The target was 2-C-methyl-D-erythritol 2,4-cyclodiphosphate synthase from Chlorobaculum parvum: MRIGIGIDVHQFSEDRKLIVGGVEVPSPVGLLGHSDADVLLHAISDALLGAAALGDIGKHFPDTSPDYKDADSMELLKHVGKLLEQEGYKPVNIDTMLLLEKPKIAPYIEQMRRNIASCLDMDMNDVSVKATTNEKLGYVGRQEGACAHAVCLIEKK

The starting design was a 63-residue minibinder: DRRAEADRLNRIYERGKGNMSRRDAKRLRAQVIEAMYAAADAGDAPLFEELRPLLRLVRPYVR

In silico complex, binder last:
């Protein structure tokens, strides 16, 4: 059993769609980044890579590479899953926490869990997505951006 | 109600277009954003998408 952690932050922008966990969430603002800026999937990717001691998402998918410009974050997560398999690992469970003031995430959590579980060949019950506000504190509380935390366990296949 | 609020915000824009102060534009933008969040929370996709163009119309006055 090996543990991994990932944390990712993206700034809000009126010029962006809000894509979280592979779901387009209705919102006047979305997240800014090189890809679709899916903060949740990026945190999960970093947790999985970290658990396998493979570095982070920036090592494997550099912002400077044209191969990954406009890449769907779900496709990046699929690549991370293949990297784990090549190293002889499989995911055991994933737990996550989203920090943002708005919009409400709860109606979309089940679909996010399905998307992640399907991508990684996991049982949906092994993928947990939670959301909370930051109680109007800090950059999250000021609605400047959103943060995602992910923790995972992996094991030898 | 959400429909009445959207109508009110549209009227504020129509009265102010071409001559809106930055302060009034920032206030209107914030109110439109809040109305869009309320529409999204209620699952009112038609209203949400109706308000999106209004948000874009206010943006130049904020800058």
């Amino acid at each position: 059993m090996r543990i991994g952690i990932g944390i990712d932050v993206h700034q809000f922008s009126e010029d962006r769609k809000l894509i979280v966990g592979g779901v387009e969430v209705p919102s006047p603002v979305g997240l800014l980044g090189h890809s679709d800026a899916d903060v949740l999937l990026h945190a999960i990717s970093d947790a999985l890579l970290g658990a396998a001691a493979l570095g982070d998402i920036g090592k494997h998918f550099p912002d400077t590479s044209p191969d990954y410009k406009d890449a769907d974050s779900m496709e990046l997560l699929k690549h991370v899953g293949k990297l784990l398999e090549q190293e002889g690992y499989k995911p055991v469970n994933i737990d996550t926490m989203l920090l943002l003031e708005k919009p409400k995430i709860a109606p979309y959590i089940e679909q996010m869990r399905r998307n992640i579980a399907s991508c990684l060949d996991m049982d949906m019950n092994d993928v947990s997505v939670k959301a909370t506000t930051n109680e109007k504190l800090g950059y999250v509380g000021r609605q400047e951006g959103a943060c995602a935390h992910a923790v995972c366990l992996i094991e030898k296949k | 109600d959400r429909r009445a609020e959207a109508d009110r915000l549209n009227r504020i824009y129509e009265r102010g277009k071409g001559n809106m102060s930055r302060r009034d534009a920032k206030r209107l933008r914030a109110q439109v954003i809040e109305a869009m969040y309320a529409a999204a929370d209620a699952g009112d996709a038609p209203l949400f998408e109706e308000l999106r163009p209004l948000l874009r119309l206010v943006r130049p006055y904020v800058r």

The site consisted mostly of target loops, with an acidic pair (E14, D15), a proline-rich stretch (P26, S27, P28, V29) and a basic segment (K102, P103, K104). Binder helix 2 supplied R29, I33, E34, M36, Y37 and D41 to the interface, and helix 3 supplied F48 and R59. All structures and binding effects described here were computed, not measured. Each candidate was made from, and compared with, the incumbent, the best design at that point.

The first candidate, R29→Y with F48→K, was predicted to destabilize the complex severely. R29 had formed a salt bridge with target E14, and F48 had rested against target P26, S27 and P28. The candidate could not be placed reliably. Losing either the charge pair or the nonpolar packing could have been responsible.

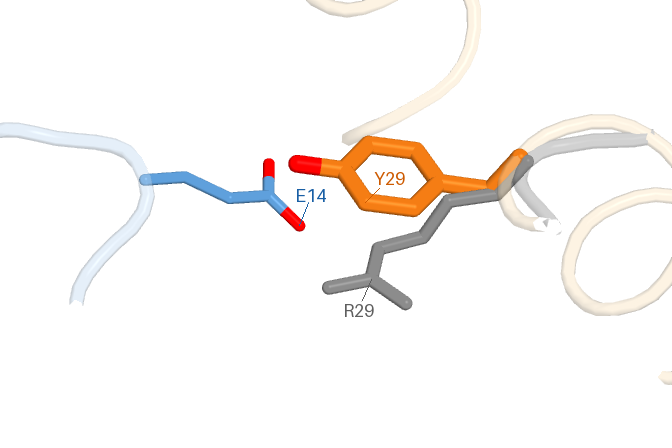
R29→Y is laid onto the earlier design's pose near target E14, with the old side chain gray, the new one orange and the target blue. The close-ups each come from a single predicted structure, whose polar contacts are dashed; the description keeps to bonds found in a majority of the models.

With Y37→V and A40→W in helix 2, computed binding went down. Valine kept the tyrosine's contacts with target P28 and K102 but missed P103, while tryptophan pressed on target P26, which alanine had only grazed. The binder shifted, gaining contacts with target V29, Q143 and E144 but losing packing on K104 and S27, apparently a poor exchange.

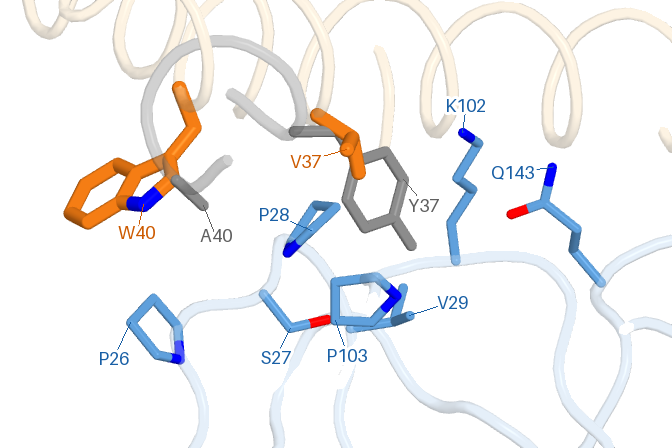
Y37→V and A40→W are shown with target P26, P28, K102, P103 and Q143.

E34→I left computed binding about the same. The glutamate's salt bridge with target K102 disappeared, and isoleucine found no lasting partner, suggesting that this charge pair contributed little on balance.

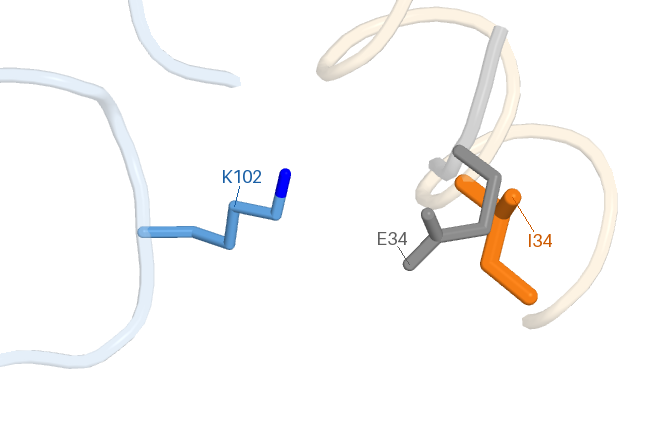
E34→I is shown beside target K102.

The candidate carrying I33→Y and P60→K was about as likely to bind as the incumbent, by the model. Isoleucine had touched target P28; tyrosine also lay against E14 and V29 and hydrogen-bonded to E14. Binder position 60, in helix 3, had no stable target contact as either residue. The contacts did not explain why the added interactions brought no benefit.

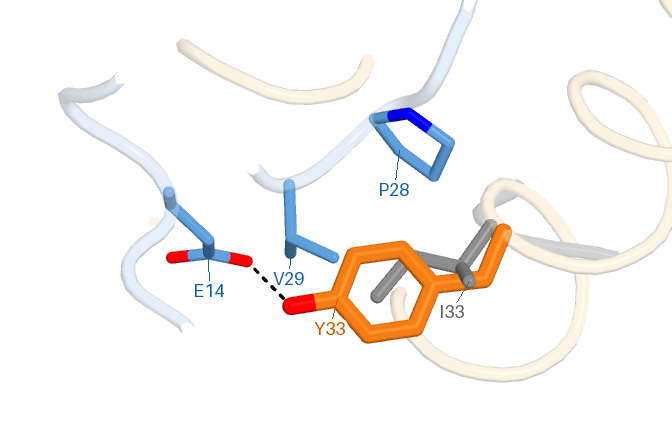
I33→Y is shown with target E14, P28 and V29.

Computed binding fell sharply with M36→F and A40→R. In the incumbent, M36 lay against target P28 and A40 skimmed P26, whereas the candidate had no dependable binding geometry. A rigid ring and a long charged chain may have crowded helix 2 against the prolines, although their effects were not separated.

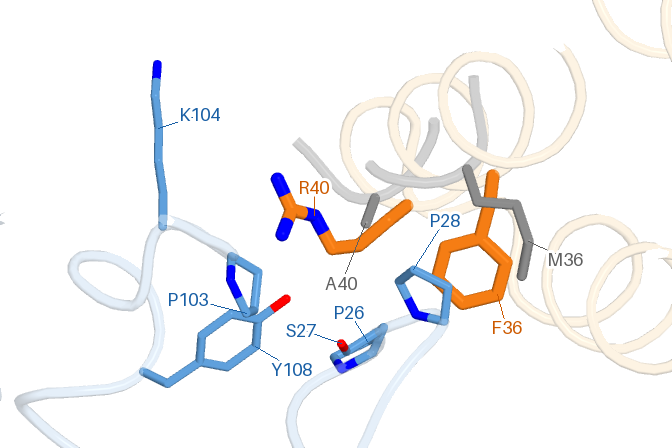
M36→F and A40→R are shown with target P26, P28, P103, K104 and Y108.

M36→Y with Y37→W was predicted to be strongly destabilizing. Both original residues had contacted target P28, with Y37 also spanning to K102 and P103. The model settled on no convincing arrangement, perhaps because the larger aromatic pair did not fit between these loops.

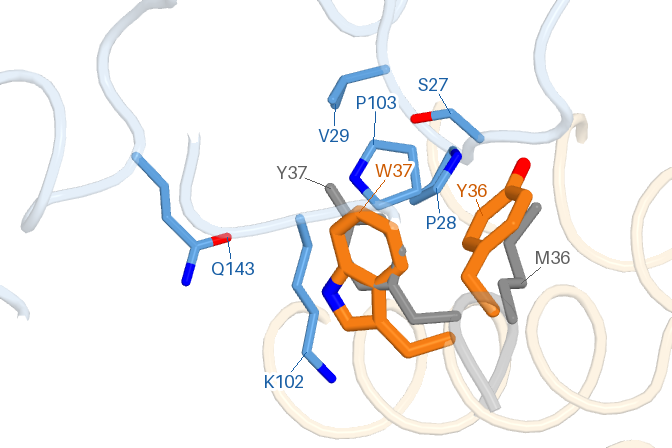
M36→Y and Y37→W are shown with target P28, V29, K102 and P103.

D41→W made the design less likely to bind, by the model. Both side chains lay against target K104, so the contacts alone gave no explanation. Losing a negative charge beside that lysine was one plausible cost.

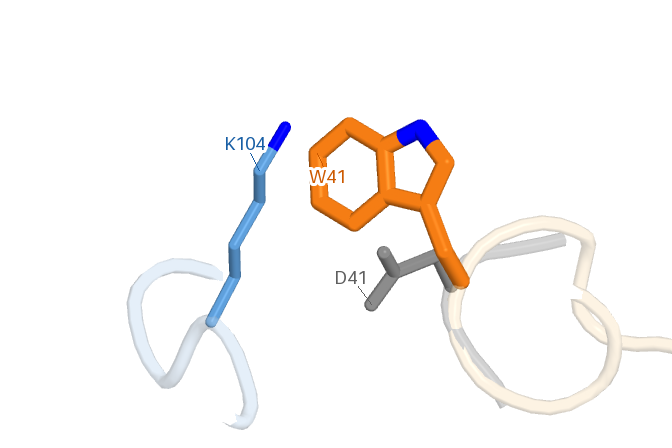
D41→W is shown next to target K104.

For F48→A, computed binding dropped steeply. Alanine retained none of the ring's packing on target P26, S27 and P28. Binder A45 now reached P26, and binder R52 hydrogen-bonded to the backbone of S27 and P28, but these gains did not compensate. This single substitution pointed to a need for substantial nonpolar bulk at binder position 48.

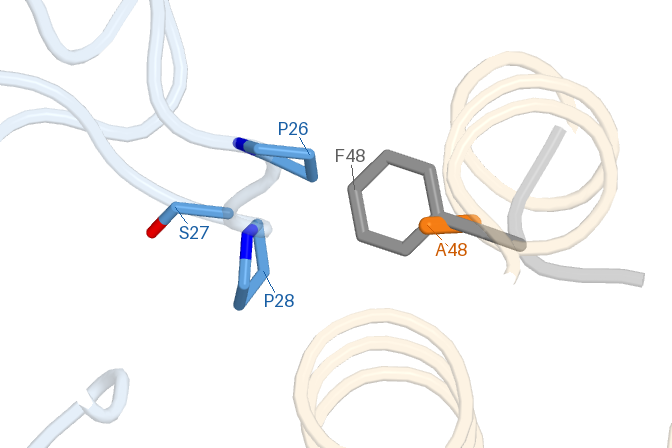
F48→A is shown against target P26, S27 and P28.

Combining M36→K with Y37→W made binding far less likely, by the model. The original pair had covered target P28 and reached K102 and P103; their replacements yielded no trustworthy complex. Lysine may have suited the proline surface poorly, but Y37→W was shared with the earlier M36→Y candidate and could have accounted for both results.

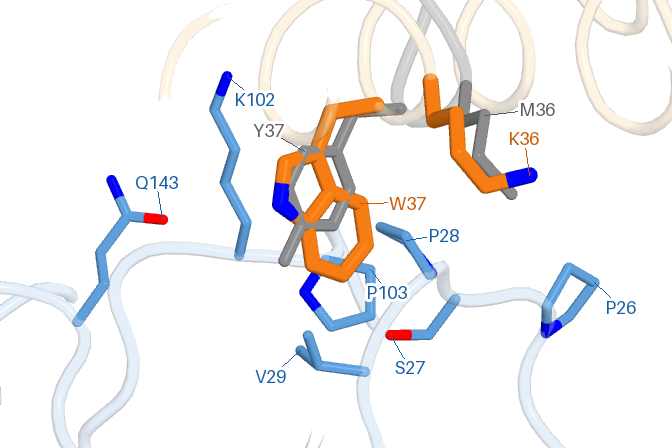
M36→K and Y37→W are shown with target P26, P28, K102 and P103.

F48→Y and L55→Y, both in helix 3, were predicted to destabilize the complex greatly. F48 had covered target P26 through P28, while L55 had only brushed E14 and P28. No reliable placement emerged. The added hydroxyls and bulk may have been hard to accommodate against this loop.

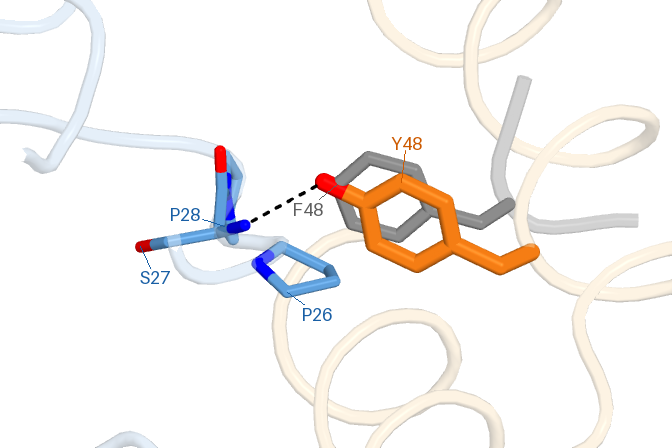
F48→Y is shown with target P26, S27 and P28.

Computed binding declined with A40→M and R59→Y. Methionine extended alanine's marginal contact into packing on target P26 and P103, and binder L55 settled against P28. Tyrosine, however, merely leaned on target E14, where arginine had formed salt bridges with E14 and D15. The lost charge pairing may have outweighed the new packing, or methionine may itself have been too large.

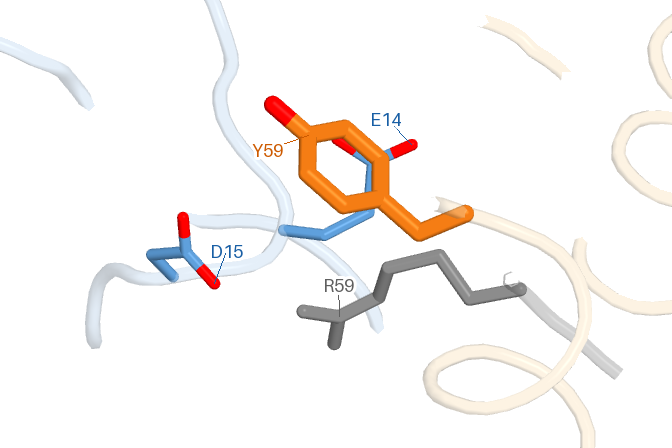
R59→Y is shown near target E14 and D15.

I33→R was predicted to stabilize the complex, and this candidate became the incumbent. Arginine preserved isoleucine's contact with target P28 and added packing and a salt bridge with E14, while binder L55 closed onto P28. Its aliphatic stem and charged tip seemed to suit a position between a proline and an acid. Tyrosine had also reached E14 without benefit, suggesting that the charge mattered.

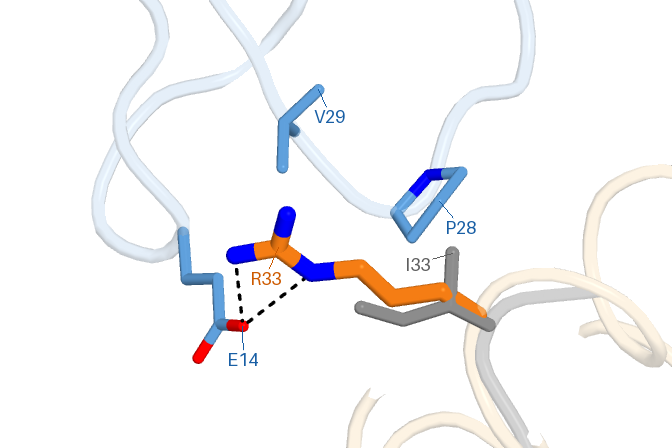
I33→R is shown with target E14, P28 and V29.

On this background, A40→V with L55→H lowered computed binding drastically. Valine sat more fully against target P26 than alanine had. Histidine kept leucine's contact with target E14 but lost P28, and binder R33 no longer packed against E14. Reduced nonpolar coverage of P28 and a branched side chain crowding P26 were both possible causes.

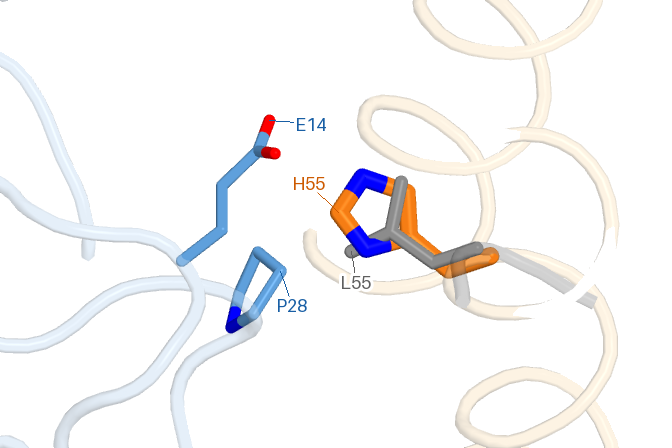
L55→H is shown beside target E14 and P28.

The helix 2 pair V32→I and A40→G made binding more likely, by the model, and both substitutions were carried forward. Neither residue at position 32 held a steady target contact, and glycine only skirted target P26 and Y108, much as alanine had skirted P26. Binder D41 gained a hydrogen bond to the backbone of target K104. Removing the methyl group may have let the helix sit closer, although an effect of I32 within the binder could not be excluded.

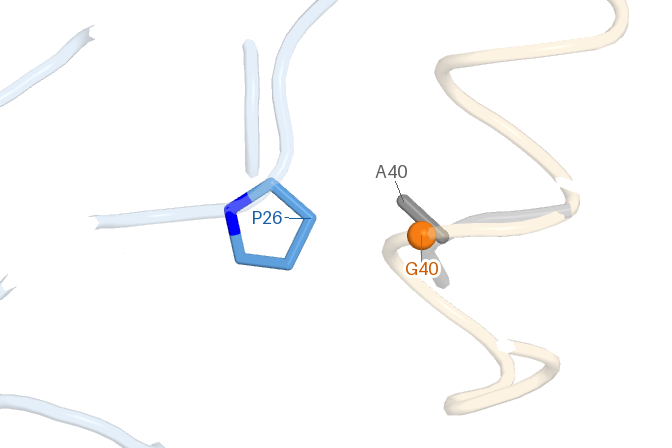
A40→G is shown next to target P26.

R59→H was predicted to destabilize the complex. Arginine's salt bridge with target D15 gave way to a hydrogen bond from histidine to E14, and binder R29 lost its salt bridge with E14. A shorter, largely neutral side chain appeared to be a poorer partner for the acidic loop.

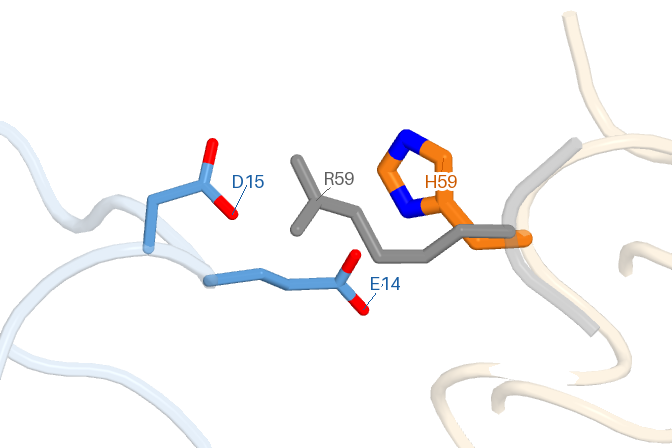
R59→H is shown with target E14 and D15.

Computed binding was essentially unchanged by R33→Y with D41→E, and the incumbent was retained. Tyrosine exchanged the salt bridge with target E14 for a hydrogen bond and added packing on V29; binder R29 also lost its bridge to E14. Glutamate formed a salt bridge with target K104 in place of aspartate's backbone hydrogen bond. These gains and losses may have cancelled.

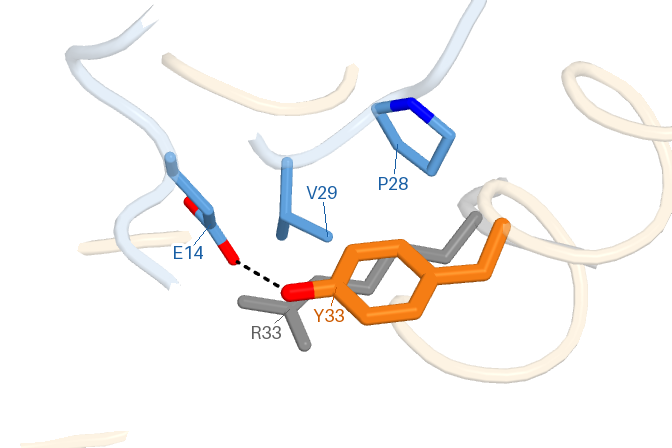
R33→Y is shown with target E14, P28 and V29.

With E34→D and F48→L, computed binding went up, giving a new incumbent. Aspartate maintained the salt bridge with target K102, and leucine maintained the packing on P26 and S27. Binder R52 gained hydrogen bonds to the backbone of target S27 and P28, as it had with F48→A. Leucine may have made room for R52 while preserving the packing that alanine lost, but neither substitution was tested alone.

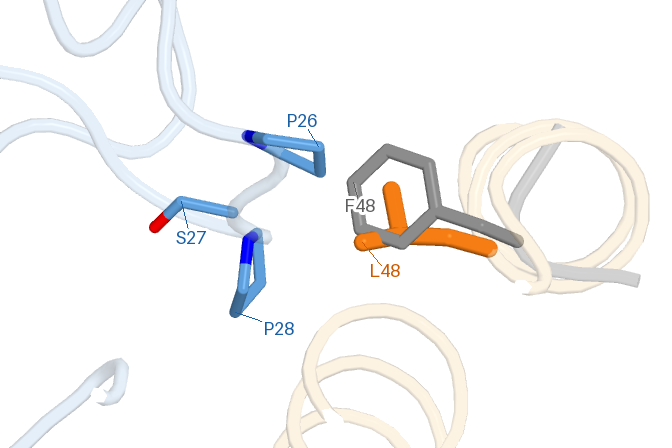
F48→L is shown against target P26, S27 and P28.

D34→P with R59→V left the design much less likely to bind, by the model. The salt bridges from D34 to target K102 and from R59 to E14 and D15 vanished, and valine scarcely reached E14. Because E34→I had been tolerated, the likelier causes were the loss of R59 and distortion of helix 2 by proline.

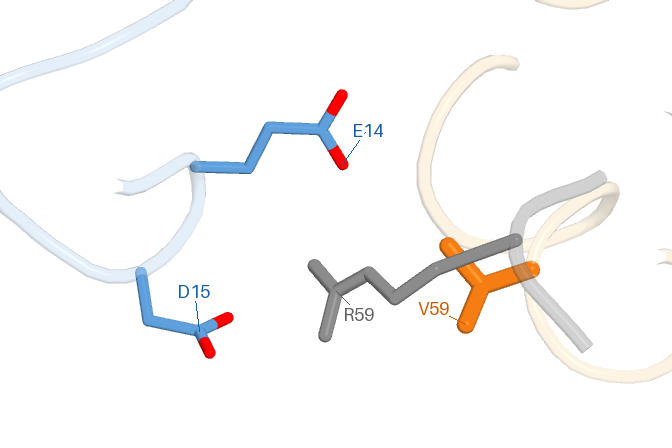
R59→V is shown near target E14 and D15.

The best design overall carried V32→I, I33→R, E34→D, A40→G and F48→L, and its computed binding was far above that of the start: DRRAEADRLNRIYERGKGNMSRRDAKRLRAQIRDAMYAAGDAGDAPLLEELRPLLRLVRPYVR

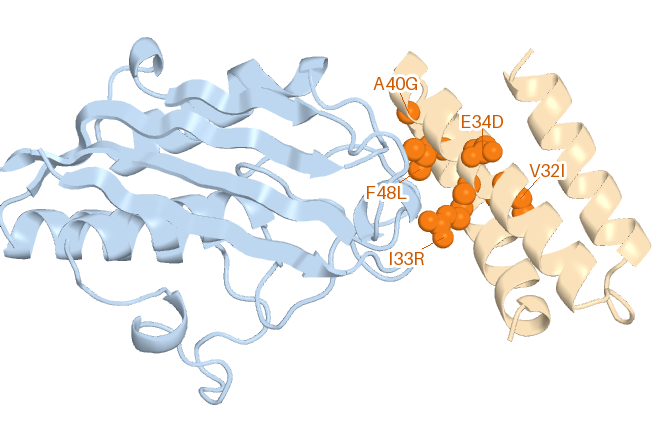
The final complex is shown with the target pale blue, the binder pale orange and the side chains that differ from the start as orange spheres.

Taken together, the predictions favored a nonpolar center over the target's prolines, flanked by complementary charges. Binder M36 and Y37 covered target P28, with Y37 extending to K102 and P103. Position 48 needed a substantial hydrophobic side chain against target P26 and S27, leucine in the best design, with binder R52 hydrogen-bonding to the nearby loop backbone. Arginines at binder positions 29, 33 and 59 engaged the acidic E14 and D15 loop of the target. On the basic side, an acidic residue at binder position 41 suited target K104, whereas the acid at position 34 appeared dispensable.

The predictions disfavored alanine at binder position 48, tryptophan at 41 and replacement of R59. Candidates with anything larger than alanine at position 40, a polar group at 48, or substitutions at M36, Y37 or L55 also fared poorly, although that evidence came only from paired substitutions.